# Editing a nanobody against the spore protein Tlp

The target is Tlp, a small, acid-soluble spore protein from Bacillales.

Target sequence: MTNRRPSPDDRSDNVEKLQENVQNTIRNIEKSHDAYEFSTDKEKELLRQKNEKREAAIEGMREEIKDEAEDH

Starting nanobody, numbered sequentially rather than by an antibody scheme: QVQLQESGGGLVQSGGSLRLSCAASRNSSSILYMGWYRQAPGNQRELVASIYKDGLTYYVDSVKGRFTISRDIAENTVYLQMNSLNPEDTAVYYCKGMVRERGLPVFYWGKGTQVTVSS

Backbone model:
């Protein structure tokens, strides 16, 4: 049976990947903000819905990062 | 509207330290994210460090162990303590904030502060 518990290197890579994903998601929110000024009311509502999902994803990733830090 | 103002830049010798400040306007209780970015001549502006509303910090590899981001929530100010500076850290440093306004995230940039590290 292979050991399924992540090694210390695997956990460090996981936290780093999560942090990069948070930054990428923030960048995507920023791109939608750049479009906002010239958006119709319908387009603004779609952007709001997308950004709500993005913010929820950031919250989940940040909680996972904090969980990884507390295990140490 | 939120206004961001950087301060604390200047000329410093290699190995030295600087502390940057980014003050936000008083109506910014909805700040979700604050980040420090830098732009050297001929390069794109790049993230250096950031802090989220719950205090979680992030650093790029090139500054880990040398730079520390922190905030004073009561003063709406974010700091970047830069230690062990080297000439490669020379750049204009910008503060960026993500603020929730009318249900939407909105981004603001400061005007930038020059940091010059001499050899």

Every structure and binding outcome here is computed, not measured.

## The CDR3 and CDR2 loops

Binder P105, in CDR3, rests against target I29 and N51. Does P to L at position 105 give a tighter or a looser binder than the starting design?

Tighter, by prediction, and it becomes the current lead. Leucine keeps target I29, trades N51 for E55 and forms a backbone hydrogen bond to H33, while binder W109 gains one to target E30. A longer side chain and a freer backbone may both help.

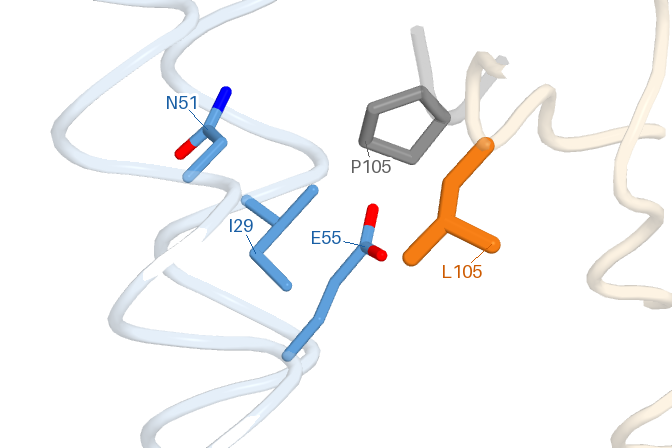
P to L at position 105, with the old side chain gray, the new one orange and target I29, N51 and E55 blue. Only one of the repeated predictions is pictured each time, with dashes for its possible hydrogen bonds; the description keeps to bonds found in a majority of the models.

Binder Y52 touches target V22, I26, I58 and R62, binder L56 meets target R62 and I65, and L105 sits as just described. Are Y to L at position 52, L to Y at 56 and L to F at 105 likely to make the binder stickier?

No, likely far less sticky. No reliable pose emerges, so contacts cannot show which edit is responsible.

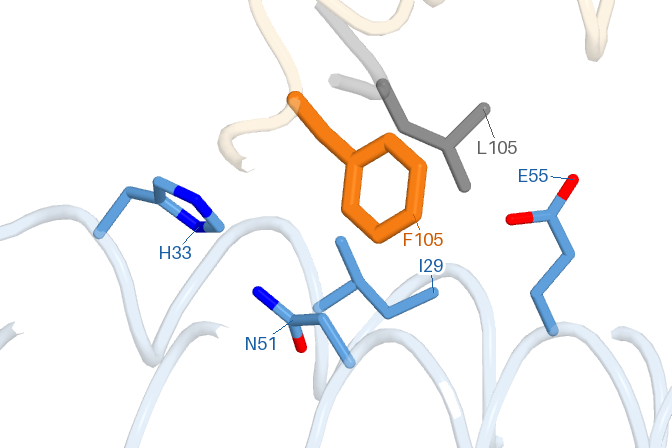
L to F at position 105, with target I29, H33, N51 and E55.

Suppose L to N at position 56 is introduced alone, replacing the leucine against target R62 and I65. What happens to binding?

It probably weakens. Asparagine only grazes those residues, and binder D54 loses its salt bridge to target K66. Leucine seems a better match for the greasy surface of an isoleucine and an arginine's stem.

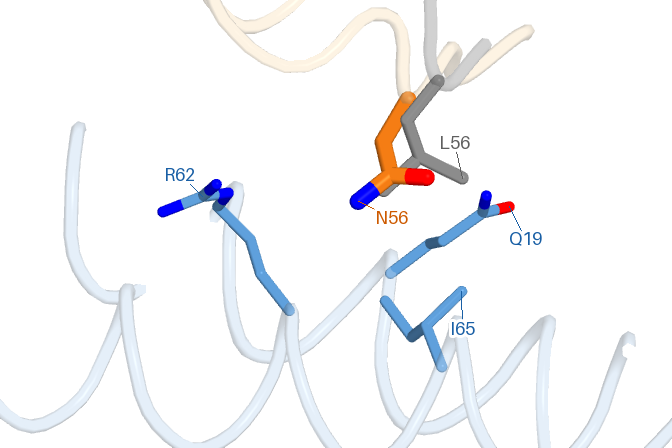
L to N at position 56, with target Q19, R62 and I65.

## CDR1 and its neighboring loops

Binder Y33 hydrogen-bonds to target Q23 and touches I26, while binder L104 leans on target R48. What happens with Y to W at position 33 and L to E at 104?

Binding probably stays level, and neither edit is kept. Tryptophan preserves both of tyrosine's contacts, and glutamate hydrogen-bonds to target Y36. New polar links to target E30 and E59 may offset packing lost elsewhere on V22 and I26.

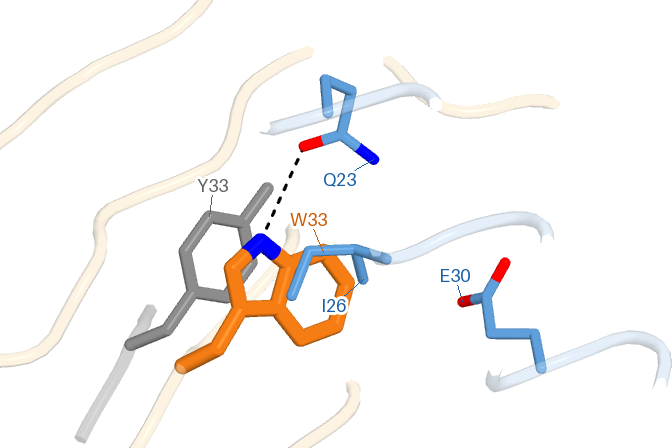
Y to W at position 33, with target Q23, I26 and E30.

Binder Y58 lies against target Q19 and Q23, and binder F107 against target I26, I29, E30 and H33. With Y to K at position 58 and F to Y at 107, is binding tighter or looser than in the current lead?

Predicted to be much looser, with no dependable pose. Losing a ring at 58 or burying a hydroxyl at 107 could each be costly.

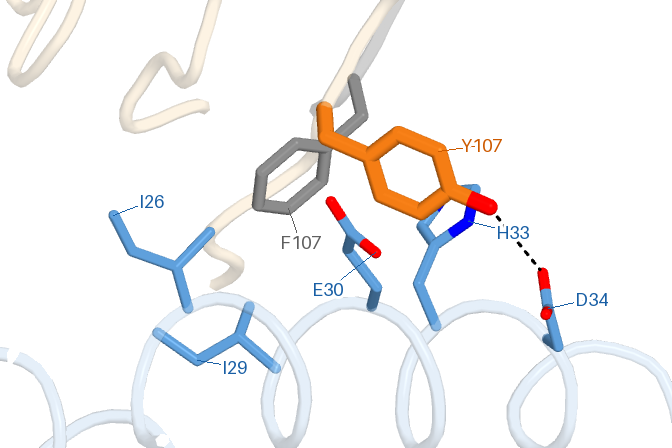
F to Y at position 107, with target I26, I29, E30, H33 and D34.

Binder R100 forms a salt bridge with target E55. Is R to K at position 100 likely to make the binder stickier?

No, binding is likely unchanged, and the current lead keeps arginine. Lysine retains the bridge and also presses against E55, suggesting that either positive side chain serves.

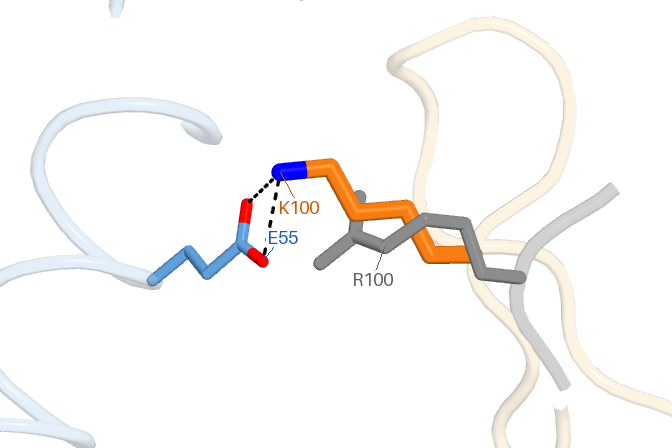
R to K at position 100, with target E55.

Binder V99 has no lasting target contact, L105 engages target I29, H33 and E55, and binder V106 brushes target H33. Suppose V to A at position 99, L to Y at 105 and V to E at 106 are introduced. How does binding respond?

It probably weakens sharply, and the binder cannot be placed with confidence. A ring may be too bulky at 105, but neither aromatic edit there comes alone.

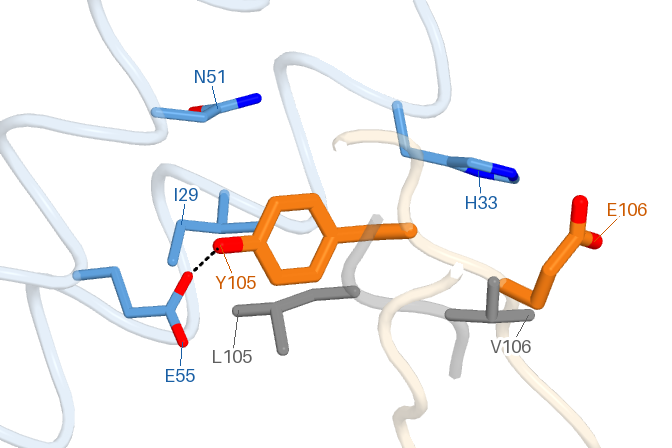
L to Y at position 105 and V to E at 106, with target I29, H33, N51 and E55.

## The CDR2 face and the CDR3 tip

Binder S50 hydrogen-bonds to target Q23. Binder Y52 covers target V22, I26, I58 and R62, and binder Y58 covers target Q19 and Q23. What happens with S to T at position 50, Y to N at 52 and Y to E at 58?

Binding probably deteriorates severely, leaving no convincing pose. Removing both rings plausibly strips away much of CDR2's packing surface.

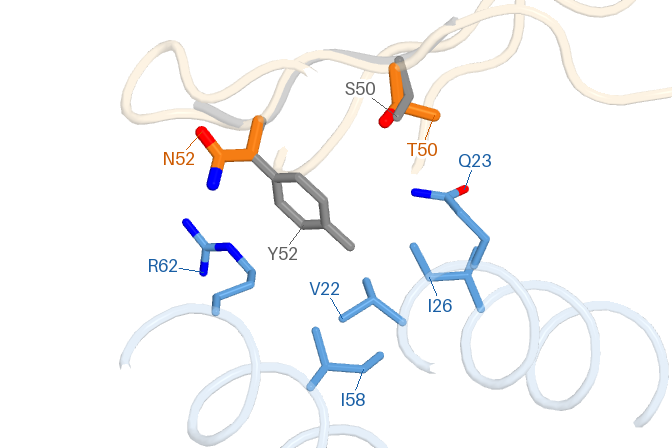
Y to N at position 52 and S to T at 50, laid onto the earlier design's pose, with target V22, Q23, I26, I58 and R62.

Binder K53 has no steady partner in the current lead, and L104 rests on target R48. Do K to R at position 53 and L to E at 104 give a tighter or a looser binder?

Tighter, as modelled, and both edits join L105 in the current lead. Arginine finds no steady partner either, glutamate only skims target Y36 and R48, and binder Y52 loses its packing on target I26 and I58. These contacts do not explain the gain.

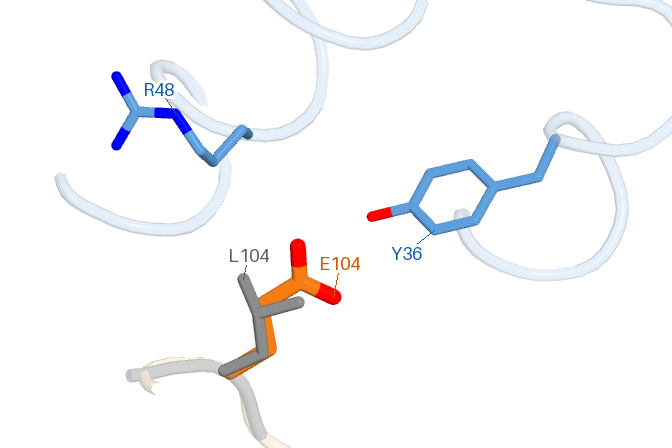
L to E at position 104, with target Y36 and R48.

Binder L56 touches target R62 and I65, binder Y58 touches target Q19 and Q23, and binder L105 engages target I29, H33 and E55. Are L to Q at position 56, Y to S at 58 and L to T at 105 likely to make the binder stickier?

No, likely much less sticky, with no trustworthy pose. Making all these packing residues more polar probably sacrifices too much hydrophobic contact.

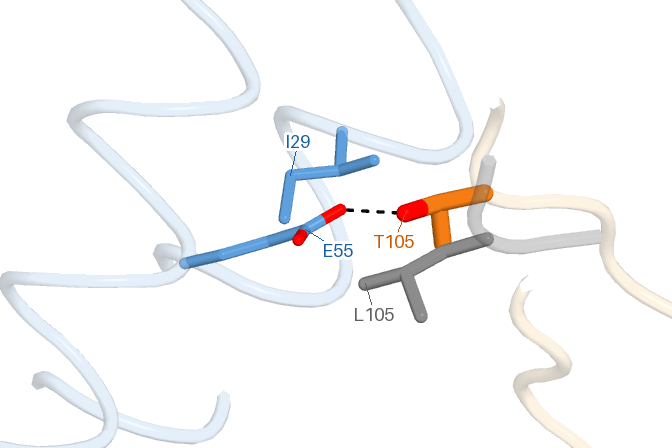
L to T at position 105, with target I29 and E55.

Binder S50 bonds to target Q23, binder L56 meets target R62 and I65, and binder E104 skims target Y36 and R48. Suppose S to P at position 50, L to F at 56 and E to Q at 104 are introduced. What becomes of binding?

It probably weakens greatly, and the pose is uncertain. Proline lacks serine's hydroxyl and may distort the strand, though the other edits could share the blame.

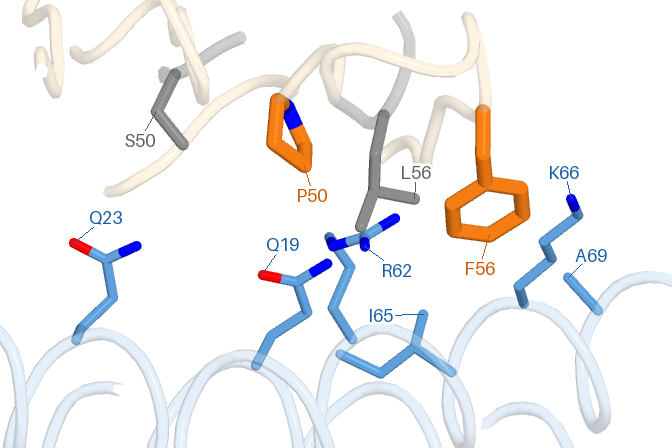
L to F at position 56 and S to P at 50, with target Q19, Q23, R62, I65, K66 and A69.

## Around the charged edge of CDR2

Binder Y52 now touches target V22 and R62, binder D54 forms salt bridges with target R62 and K66, and binder F107 covers target I26, I29, E30 and H33. What happens with Y to A at position 52, D to N at 54 and F to S at 107?

Binding probably falls steeply, and no credible complex emerges. The lost rings and the lost charge are all plausible causes.

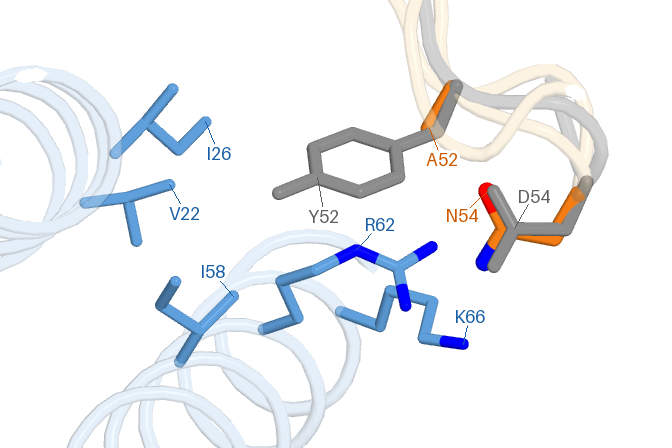
D to N at position 54 and Y to A at 52, laid onto the earlier design's pose, with target V22, I26, I58, R62 and K66.

Binder D54 pairs with target R62 and K66, binder L56 meets target R62 and I65, and the backbone of binder T57 hydrogen-bonds to target Q19. Do D to Q at position 54, L to A at 56 and T to L at 57 tighten or loosen binding?

They are predicted to loosen it. Glutamine holds no steady contact, alanine touches target V22 instead, and the backbone bond survives. Losing both the salt bridges and leucine's bulk probably weakens the grip around target R62.

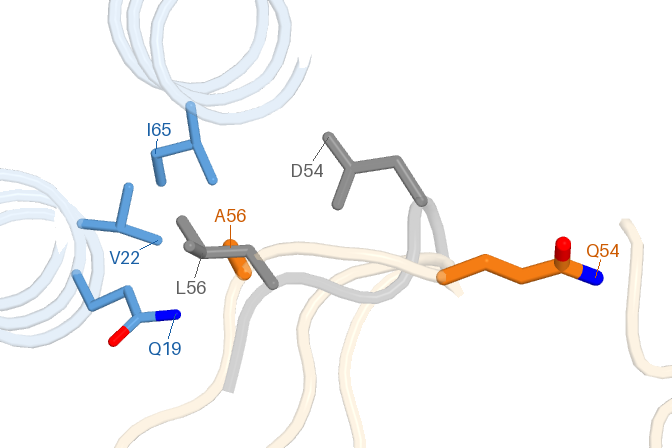
L to A at position 56 and D to Q at 54, with the old binder laid onto the new pose beside target Q19, V22 and I65.

## Where CDR1 and CDR2 meet target Q23

Binder S50 hydrogen-bonds to target Q23, and binder Y58 lies over target Q19 and Q23. Are S to K at position 50 and Y to H at 58 likely to make the binder stickier?

No, likely far less sticky, and its placement is unresolved. A long, charged lysine may not fit where serine does, although its effect is not isolated.

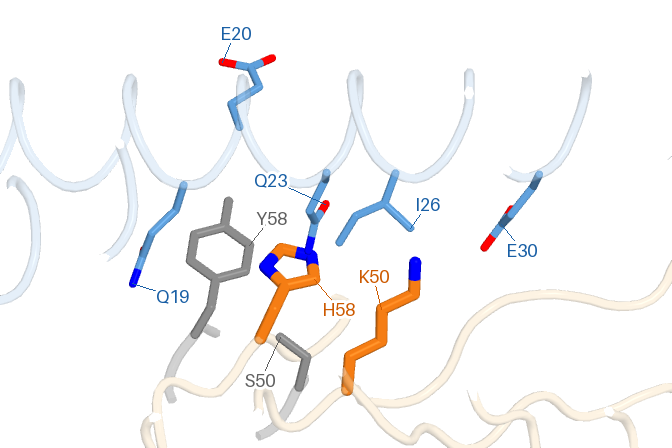
Y to H at position 58 and S to K at 50, with target Q19, E20, Q23, I26 and E30.

Binder Y33 bonds to target Q23 and touches I26, binder Y58 covers target Q19 and Q23, and binder L105 engages target I29, H33 and E55. Suppose Y to A at position 33, Y to F at 58 and L to V at 105 are introduced. What happens to binding?

It probably becomes far weaker. Alanine loses touch with the target, phenylalanine keeps tyrosine's partners, and valine holds target H33 and E55 but not I29. Lost packing on target I26 and I29 is a plausible cause.

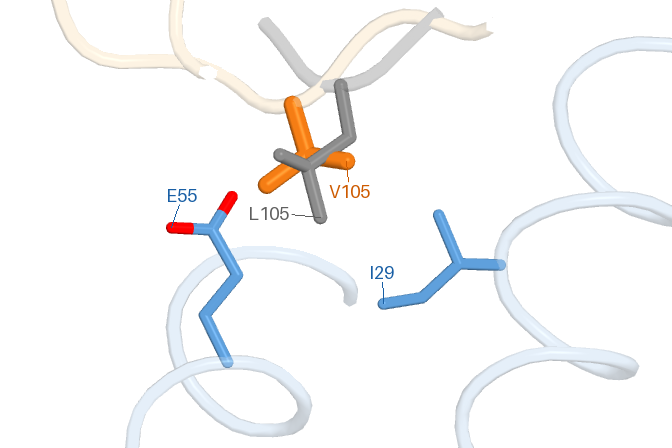
L to V at position 105, with target I29 and E55.

Binder Y33 engages target Q23 and I26, binder G55 has no steady contact, and binder R100 pairs with target E55. What happens with Y to W at position 33, G to D at 55 and R to K at 100?

Binding probably improves, and all three edits enter the current lead. Tryptophan and lysine keep their predecessors' partners, while aspartate forms a salt bridge with target R62 and binder D54 loses its bridges. The edits at 33 and 100 appear earlier in neutral rounds, which hints at the aspartate without isolating it.

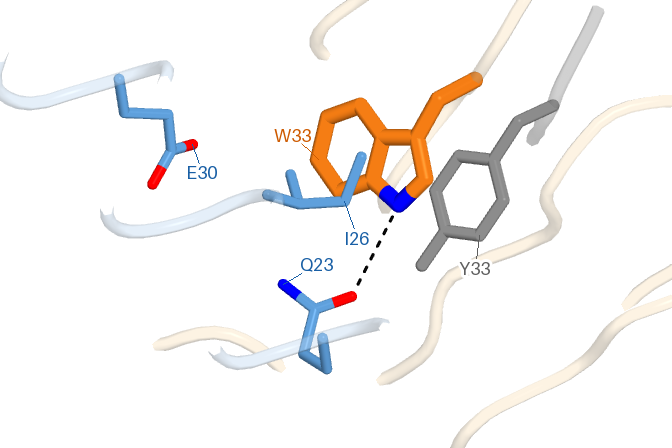
Y to W at position 33, with target Q23, I26 and E30.

Binder W33 engages target Q23 and I26, binder R53 now pairs with target E59 while lying against the like-charged R62, and binder D55 pairs with that same R62. Do W to Y at position 33, R to E at 53 and D to G at 55 give a tighter or a looser binder?

Looser, by prediction, so the current lead stands. Tyrosine keeps tryptophan's partners, but glutamate and glycine make no lasting contact. The lost salt bridges may outweigh those that binder D54 regains.

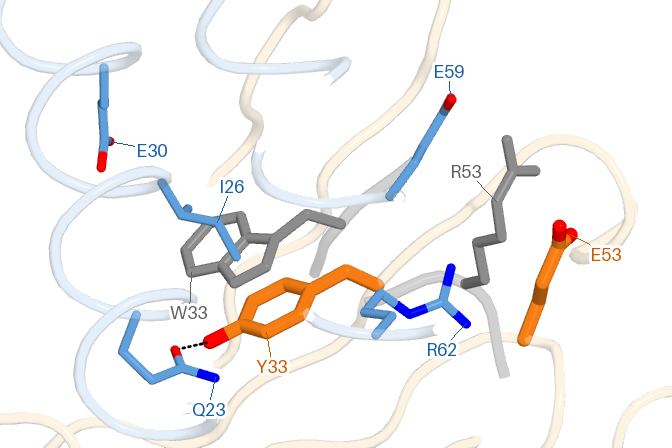
W to Y at position 33 and R to E at 53, with target Q23, I26, E30, E59 and R62.

## The whole interface

Which design comes out best?

The one carrying W33, R53, D55, K100, E104 and L105. It is predicted to bind far better than the start, with moderate confidence in its modelled interface.

Its sequence: QVQLQESGGGLVQSGGSLRLSCAASRNSSSILWMGWYRQAPGNQRELVASIYRDDLTYYVDSVKGRFTISRDIAENTVYLQMNSLNPEDTAVYYCKGMVKERGELVFYWGKGTQVTVSS

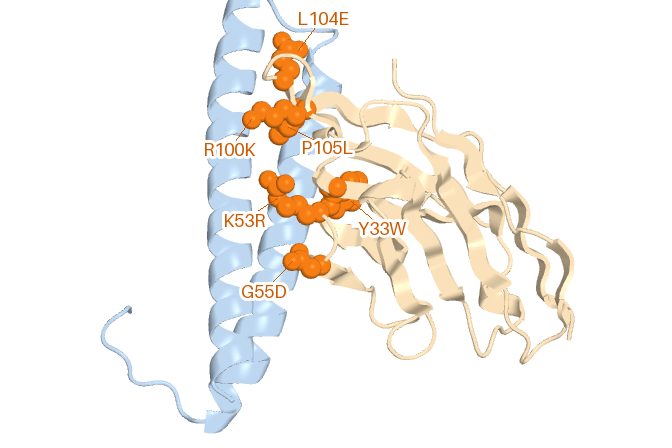
The whole final complex, with the target pale blue, the binder pale orange and side chains that differ from the start as orange spheres.

What does Tlp want from a binder?

The predictions favor large hydrophobic side chains against its helices. Binder W33 or Y33, L105 and F107 cover target I26 and I29, binder Y52 and L56 cover target I58, R62 and I65, and binder Y58 joins the small, hydrogen-bonding S50 at target Q23.

Around that core they favor complementary charges: positive residues at binder positions 53, 96 and 100 facing target E59, E30 and E55 respectively, and an aspartate at 54 or 55 facing target R62.

They disfavor polar asparagine in place of binder L56. On the weaker evidence of combined edits, they also argue against removing the interface's aromatic rings, replacing S50, or exchanging L105 for a ring or a shorter side chain.